# Design review: a minibinder against MabA

The surface covered by this binder lay on MabA, a 3-oxoacyl-[acyl-carrier-protein] reductase from Actinomycetes. It ran from largely polar helices near the target's N-terminus to a stretch of helices and loops later in the chain, where hydrophobic and charged side chains were mixed.

Target sequence: MAEKDFTGTSVIVTGGGSGIGRQVAHQVAARGGRVIVADIADSATTVAEEIRAAGGAAEAVVGDITDQAVVDELVAAAGAGSIALVNNAGVMDQFAGAQGTDDAIWQRCLNINVTAPFMLTRAVLPVMRENGGGAIVNVGSAASIRGAAAGAAYTASKHALAGLTKNTAYTYGRENVRCNLVAPGGVDTNIMSSIDPAGIDPSAGLGILKPIHDSAIRNARPEETAAAIVFLLSPAASNVNGAIIPVDGGWAAG

Starting binder sequence: GLSFKGPEDEEEYLREDERREAEEIGREHLRAFEEQILAIRNDGSLSEEEKREKVRQVREIVVFVKRFFYRASPEIVREFEEFVERFR

Predicted structure:
């Protein structure tokens, strides 16, 4: 019989309209959770409808998670009880080293991959502390651990997210707040929508990254990555806190 | 890298509208790469050797970018592979 270990918990999932986030939303709902599906795209509404059609509980918030008003709306939608947060939304850089990275790409990666997760983390913590705990999973990347999985901006942003993860875990751990990071390998196609096709410059260092990408064992299916995220949110992970967990088929182990 | 057959046999496909969106994104990338190659070939300031090297670099990007579309469909992956062959 299906485990219902999210009954009574509302889970905010950013980037929940597609890919890994969509799979997280469906898996949480199948286990009795109420999902707040956040995405800048209208597909958040579609995913919420899919969950409700399957008998689950969900609602959508379509908006830009770098906007404080959207952050406030997400927390309000989740309510005052037991809550969890999945910071899954993200954008790629253009695979350029530092010399080839313009300010706009740098700032975009920091704003979406770091600042928005920080704002959401800050916003959910009062609710979690009042409720006697909560769980946060940050979706990082192999670029949270390794230096050559992407360009400079993405890599810096995903390392910064790992820092936020560890600090949150330690600072609030005595209050039963858990915060962990999943570091996926292969990137789903939705993150490529964040890249201007004309902006990838073949001379900006991509060739140096290729041997590292050629060493990858395989890409994950989105549901495999989602399963790791949902485990970390669940009571089964009660003593997992501040962890940086590769979900990459063994790529980073090499 | 190593080639691994197992994932293709067990690969979960994206939802139909996600698949179509990913294919459209992939085709946008291929169109932009083609424009880059044509611009290189028409650039009178480049020697023929310089043109060949710059086109080779674009082809390597195409191969690299292809990896982000493996989950979308075999169709878009084939389109990337055909692109690489067309501009050899």
């Amino acid at each position: 019989m299906a485990e219902k270990d999210f009954t009574g918990t509302s889970v905010i999932v950013t980037g929940g309209g597609s890919g890994i986030g969509r799979q997280v939303a469906h898996q949480v709902a199948a286990r009795g959770g109420r999902v707040i599906v956040a995405d800048i795209a209208d597909s958040a509404t579609t995913v919420a409808e899919e969950i409700r059609a399957a008998g689950g509980a969900a609602e959508a918030v379509v908006g830009d998670i770098t906007d404080q008003a959207v952050v406030d709306e997400l927390v309000a939608a989740a309510g005052a009880g037991s809550i969890a947060l999945v910071n899954n939304a993200g954008v790629m850089d253009q695979f350029a080293g530092a010399q080839g990275t313009d300010d706009a790409i740098w700032q975009r990666c920091l704003n979406i991959n770091v600042t928005a997760p920080f704002m959401l983390t800050r916003a959910v913590l009062p609710v979690m502390r009042e409720n006697g705990g909560g769980a946060i999973v940050n979706v990082g990347s192999a670029a949270s651990i390794r230096g050559a999985a992407a360009g400079a901006a993405y890599t810096a942003s995903k390392h910064a997210l790992a820092g936020l993860t560890k600090n949150t875990a330690y600072t609030y751990g005595r209050e039963n707040v858990r915060c962990n990071l999943v570091a996926p390998g292969g990137v789903d196609t939705n993150i490529m929508s964040s890249i201007d096709p004309a902006g990838i410059d073949p001379s900006a260092g991509l060739g140096i990254l290729k041997p590292i990408h050629d060493s990858a064992i395989r890409n994950a299916r989105p549901e495999e990555t989602a399963a790791a995220i949902v485990f970390l949110l669940s009571p089964a992970a009660s003593n997992v806190n501040g962890a940086i967990i590769p979900v990459d088929g063994g790529w980073a182990a090499g | 890298g190593l080639s691994f057959k197992g994932p293709e046999d067990e690969e979960e496909y994206l939802r139909e509208d996600e698949r179509r969106e990913a294919e459209e994104i992939g085709r946008e990338h291929l169109r932009a790469f083609e424009e880059q190659i044509l611009a290189i070939r028409n650039d009178g300031s480049l020697s023929e050797e310089e043109k060949r090297e710059k086109v080779r670099q674009v082809r390597e990007i195409v191969v690299f970018v292809k990896r982000f579309f493996y989950r979308a469909s075999p169709e878009i992956v084939r389109e990337f592979e055909e692109f690489v062959e067309r501009f050899r």

The 88-residue starting design could not be placed on the target with confidence. Each variant was made from the working design, meaning the best so far, and compared with it. All structures and changes in binding came from computation, not measurement.

## F33W

Binder F33, in helix 1, had no reliable contacts because the starting pose was uncertain. With the mutation F33W, the binder was predicted to bind more strongly.

W33 rested against target P197 and hydrogen-bonded to its backbone. Tryptophan offers a broad face for a proline ring and an NH donor that phenylalanine lacks, which probably helped anchor the helix. F33W was carried forward.

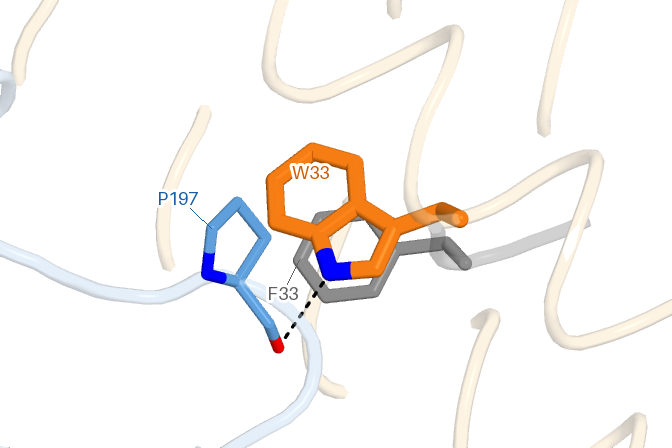
F33W beside target P197, with the old side chain in gray, the new one in orange and the target residue in blue. Here and below, any dashes link polar atoms that lie close in one sampled model; some don't hold up in repeat predictions, and the text doesn't count them.

## H29Y, Q57E, I61T and R67Q

Binder H29 lay against target P197. In helix 2, Q57 touched target P202, I61 touched I200 and P202, and R67 hydrogen-bonded to H213 and N219 and formed a salt bridge with D214. Together, the mutations were expected to weaken the complex.

No dependable pose remained. Losing the arginine's reach and charge may have mattered, but its effect could not be separated from the rest. The set was dropped.

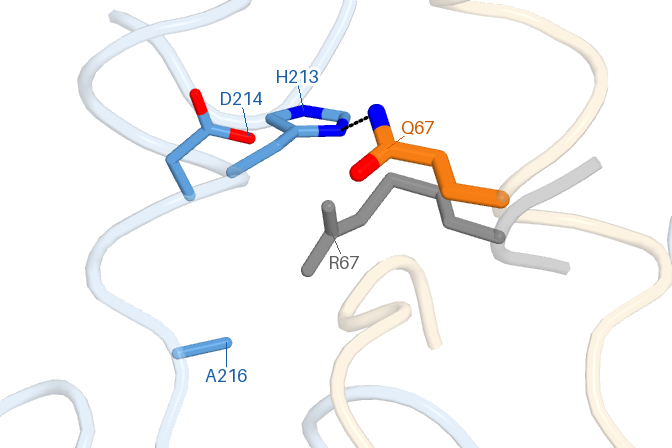
R67Q with target H213, D214 and A216.

## Y13I, H29F, Q36L and F64W

Binder Y13 contacted target R221, H29 met P197, and Q36 grazed P197 and A198. F64, in helix 2, sat among target F95, L206, K210 and H213. By prediction, this variant probably bound less tightly.

Its placement was uncertain, and it was not kept. Tryptophan may have been too bulky at position 64, although the other mutations could equally have been responsible.

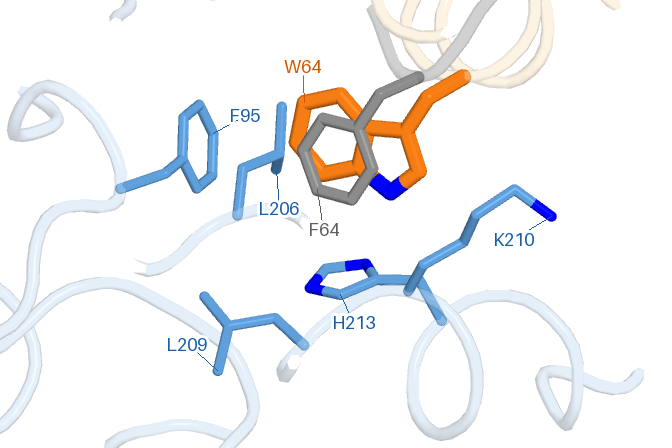
F64W with target F95, L206, L209, K210 and H213.

## H29F, W33F, I61D and R67K

Binder H29 and W33 shared target P197, I61 lay against I200 and P202, and R67 engaged H213, D214 and N219. The computed verdict on this variant was an impaired binder.

The model gave no trustworthy contacts. Reverting W33 undid an earlier gain, and aspartate at 61 plausibly suited its nonpolar neighbours poorly, but neither effect was isolated here. The working design stood.

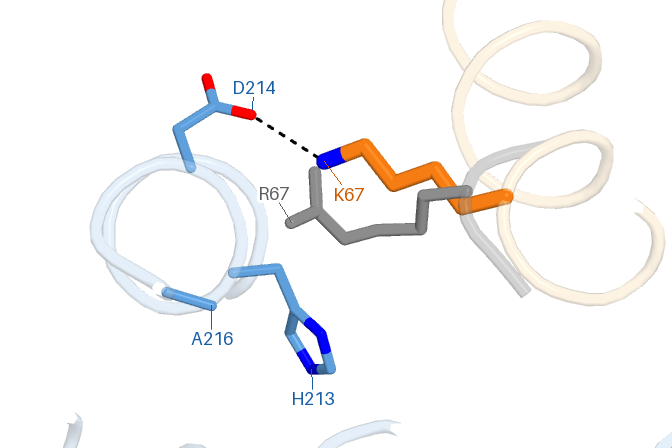
R67K with target H213, D214 and A216.

## H29F, W33A, I61V and R71Q

Binder H29, W33 and I61 covered target P197, I200 and P202. R71, in helix 2, hydrogen-bonded to the backbone of target N219 while close to the like-charged R218. Edited this way, the binder was predicted to bind less strongly.

The pose became unreliable, and the set was discarded. Alanine could supply neither the ring nor the side-chain hydrogen bond of W33, making it one plausible contributor.

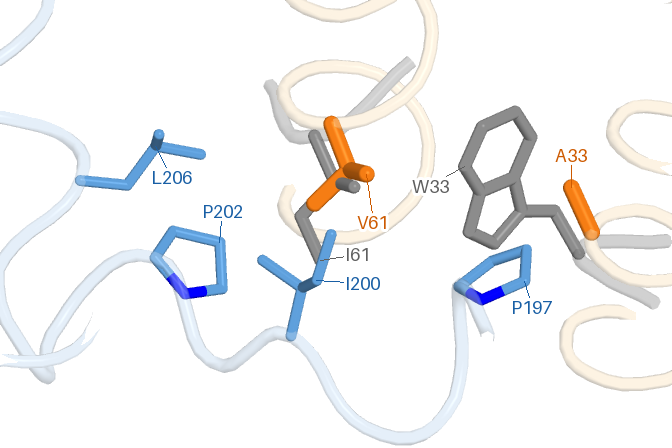
I61V and W33A with target P197, I200, P202 and L206.

## I25Y

Binder I25, in helix 1, nestled against target M192 and S193. I25Y was expected to weaken the complex.

The variant had no well-defined position on the target. A long, rigid tyrosine probably did not fit where a compact aliphatic side chain had, and I25 was retained.

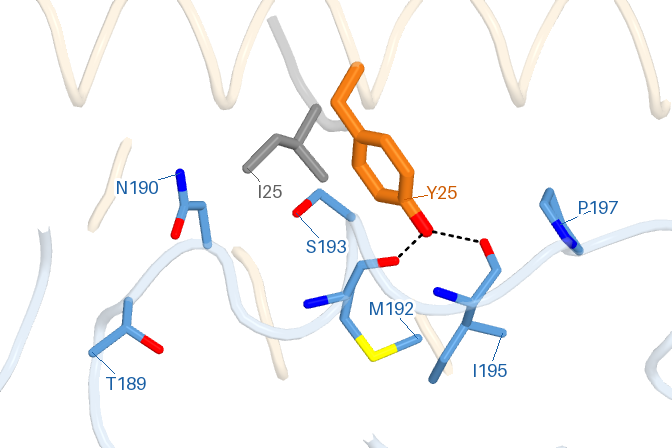
I25Y with target T189, N190, M192, S193, I195 and P197.

## D17T

Binder D17, in helix 1, held its negative charge close to target E50. In the prediction, D17T left the binder binding far more tightly.

T17 only brushed target R22, but the pose shifted. Binder L2 settled against target E50 and A53, and F4 against E50. Binder R15 lost its like-charge contact with target R22, and E18 lost its salt bridge to the same residue. Relief of repulsion, together with the new loop packing, probably mattered more than threonine's own contact. D17T was carried forward.

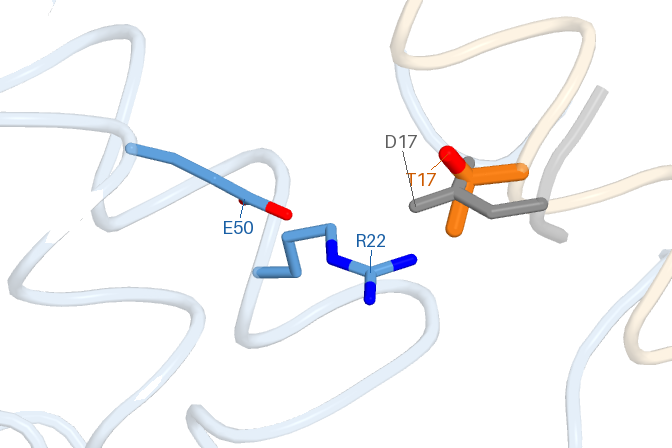
D17T with target R22 and E50.

## L14F, F64P, R67E and F69Y

Binder L14 leaned on target R22 and H26, and F64 occupied the patch around F95 and L206. R67 hydrogen-bonded to target H213 and N219, while F69 skimmed D188, M192 and N219. The computed verdict was a severely impaired binder.

No credible pose emerged, and the set was dropped. Proline could have distorted helix 2, and glutamate at 67 could have been repelled by target D214, though neither was tested alone.

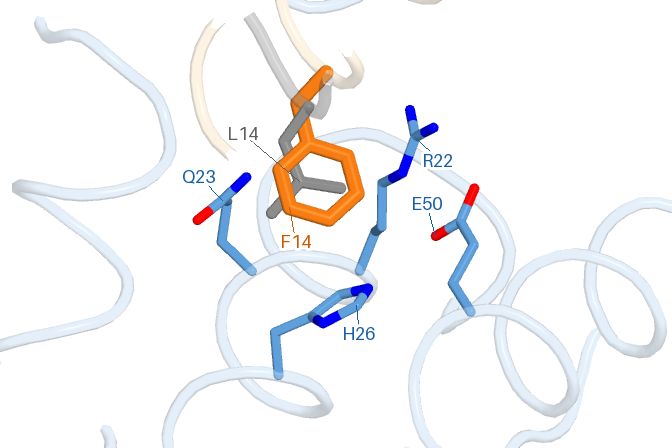
L14F with target R22, Q23, H26 and E50.

## S3N, Y13D, E18N and F64Y

Binder S3, in the N-terminal loop, lightly touched target A53, and Y13 now hydrogen-bonded to E50. E18 hydrogen-bonded to target Q23 and met P222 near E223, while F64 lay in its patch around F95. With these mutations, the binder was predicted to bind far less strongly.

The interface could not be resolved. Aspartate at 13 may have restored repulsion with target E50, and a hydroxyl at 64 may have been hard to bury. None of the mutations was kept.

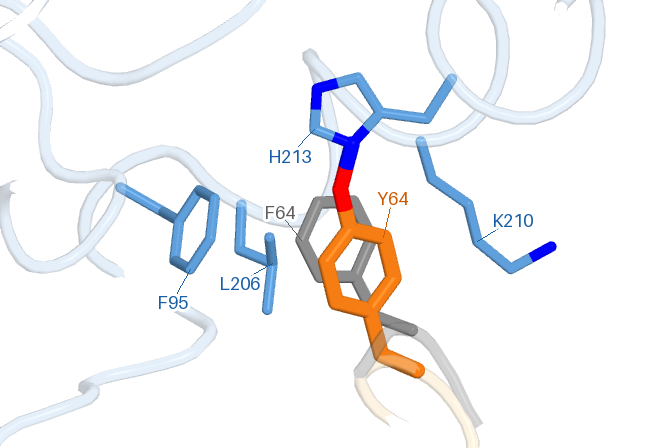
F64Y with target F95, L206, K210 and H213.

## A32K

Binder A32, in helix 1, touched target P197. A32K was expected to leave the strength of the complex about the same.

K32 also touched P197. Its aliphatic stem presumably replaced the alanine contact while its charge found no partner. The working design kept A32.

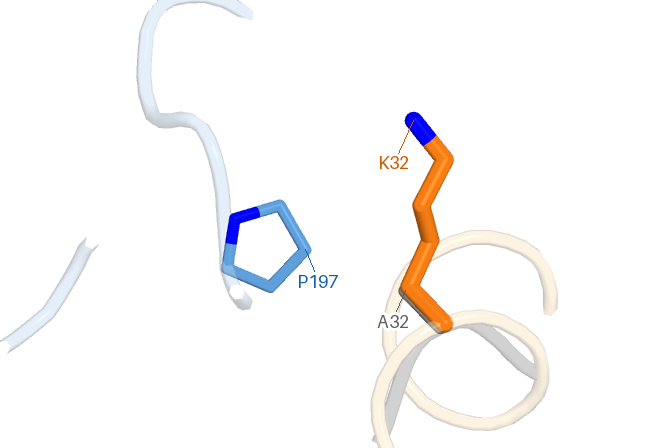
A32K with target P197.

## A72N

Binder A72, in helix 2, sat against target D188 and hydrogen-bonded to it through its own backbone. As modelled, A72N probably left the binder binding far less tightly.

N72 still touched D188 but lost that bond, gaining one to the backbone of target N219. Elsewhere, binder T17 and E18 gained contacts with target R22, and E18 with G19, while F4, E10 and L14 lost packing against E50, H26 and R22, respectively. The larger side chain may have levered the binder away from its distant contacts. A72 stayed.

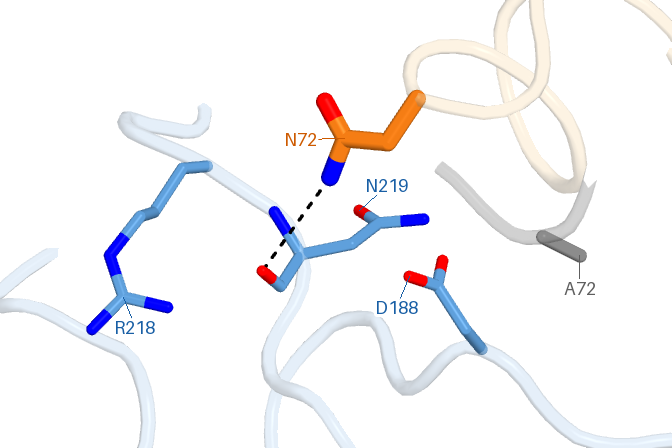
A72N with target D188, R218 and N219, the old binder laid onto the new pose.

## Y70E

Binder Y70, in helix 2, made only glancing contact with target D188 and N219. The computed verdict on Y70E was a roughly equivalent binder.

E70 grazed N219, and binder I25 lost its contact with target N190. Position 70 seemed too peripheral for its chemistry to matter much, and the variant was not adopted.

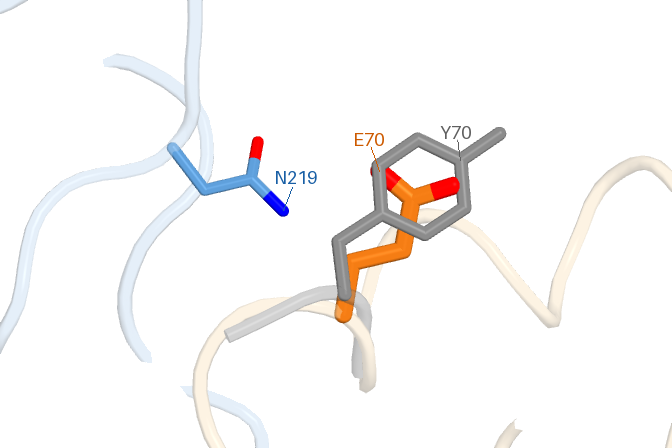
Y70E with target N219.

## A32K, I61T, Y70E and R71E

Binder A32 touched target P197, I61 met I200 and P202, and Y70 skimmed D188 and N219. R71 hydrogen-bonded to target D188 and N219 but lay near the positive R218 and R221. With all of these mutated, the binder was predicted to bind more strongly.

K32 kept P197, T61 kept only I200, and E70 brushed N219. E71 rested on N219 without the former hydrogen bonds or like-charge neighbours, and binder F68 gained contact with target H213. Since A32K and Y70E had each been neutral, relief of repulsion at 71 was a plausible explanation, although I61T or a combined effect could not be excluded. All four were carried forward.

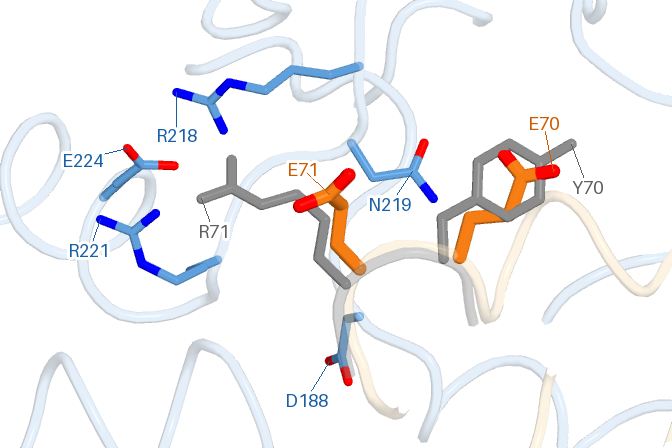
R71E and Y70E with target D188, R218, N219, R221 and E224.

## Y13F, I25S, T61S and F64W

Binder Y13 hydrogen-bonded to target E50, I25 lay against N190, M192 and S193, and T61 touched I200. F64 contacted target F95, L206, L209, K210 and H213. The combination was expected to weaken the complex greatly.

The binder could no longer be placed reliably. The missing hydroxyl at 13, reduced packing at 25 and 61, and extra bulk at 64 could each have contributed. The set was discarded.

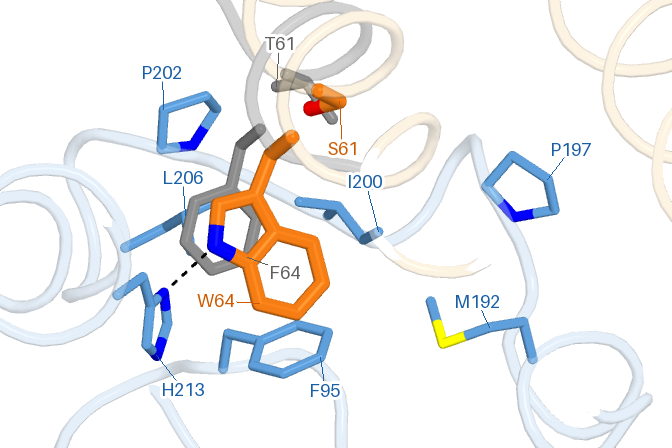
F64W and T61S with target F95, M192, P197, I200, P202, L206 and H213.

## F64E

Binder F64 was surrounded by target F95, L206, L209, K210 and H213. By prediction, F64E alone probably left the binder binding less tightly.

E64 kept L206 and formed a salt bridge with K210, but lost F95, L209 and H213 and approached the negative D214. Binder E18 and R67 gained salt bridges, while E10, L14 and E21 lost contacts with target H26 or R22. The new ion pairs apparently could not replace aromatic packing, and F64 was retained.

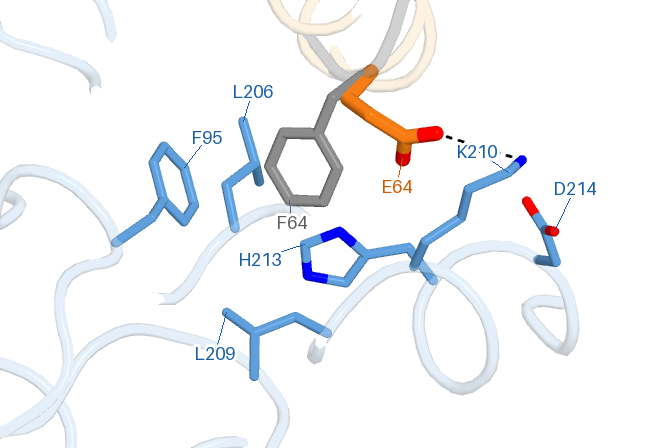
F64E with target F95, L206, L209, K210, H213 and D214.

## E10L

Binder E10, in helix 1, lay against target H26 and hydrogen-bonded to it. The computed verdict on E10L was an essentially equivalent binder.

L10 kept the contact without the hydrogen bond, suggesting that the bond was worth little or that leucine's packing offset its loss. E10 stayed.

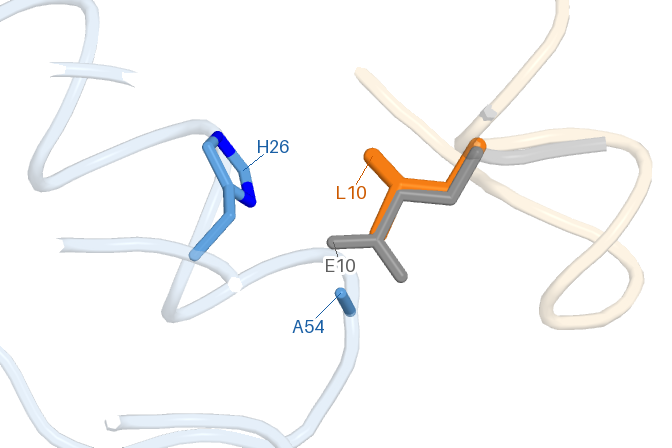
E10L with target H26 and A54.

## The final design and what MabA wants

The best design overall carried D17T, A32K, F33W, I61T, Y70E and R71E. It had a confidently modelled interface and was predicted to bind far better than the start.

Final binder sequence: GLSFKGPEDEEEYLRETERREAEEIGREHLRKWEEQILAIRNDGSLSEEEKREKVRQVRETVVFVKRFFEEASPEIVREFEEFVERFR

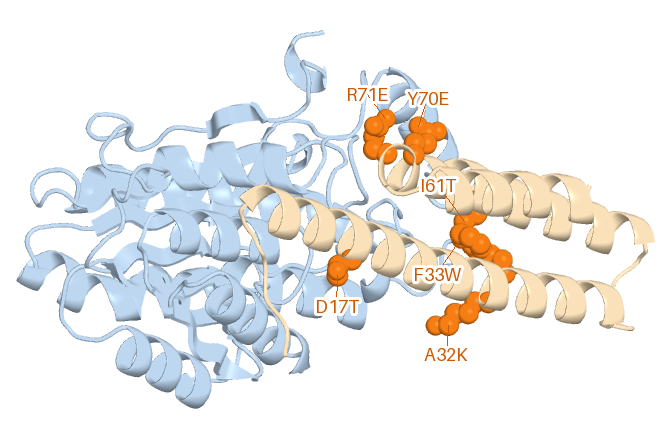
The whole final complex, with the target in pale blue, the binder in pale orange and side chains that differ from the start as orange spheres.

The predictions favored tryptophan at binder position 33, meeting both the ring and the backbone of target P197, and phenylalanine at 64, among target F95, L206, L209 and H213. They preferred isoleucine to tyrosine at 25, beside target M192, and alanine to asparagine at 72. Binder Y13, H29 and R67 supplied hydrogen bonds, but were changed only in groups, so their individual worth remained uncertain.

The predictions also favored a neutral residue at 17, near target E50, with hydrophobic L2 and F4 covering that helix. Less certainly, they favored glutamate at 71, near target R218 and R221. Positions 10, 32 and 70 tolerated the mutations tried. The features to avoid were an acid facing target E50, added bulk at 25 or 72, and a charged side chain in place of the ring at 64, even one that gained a salt bridge.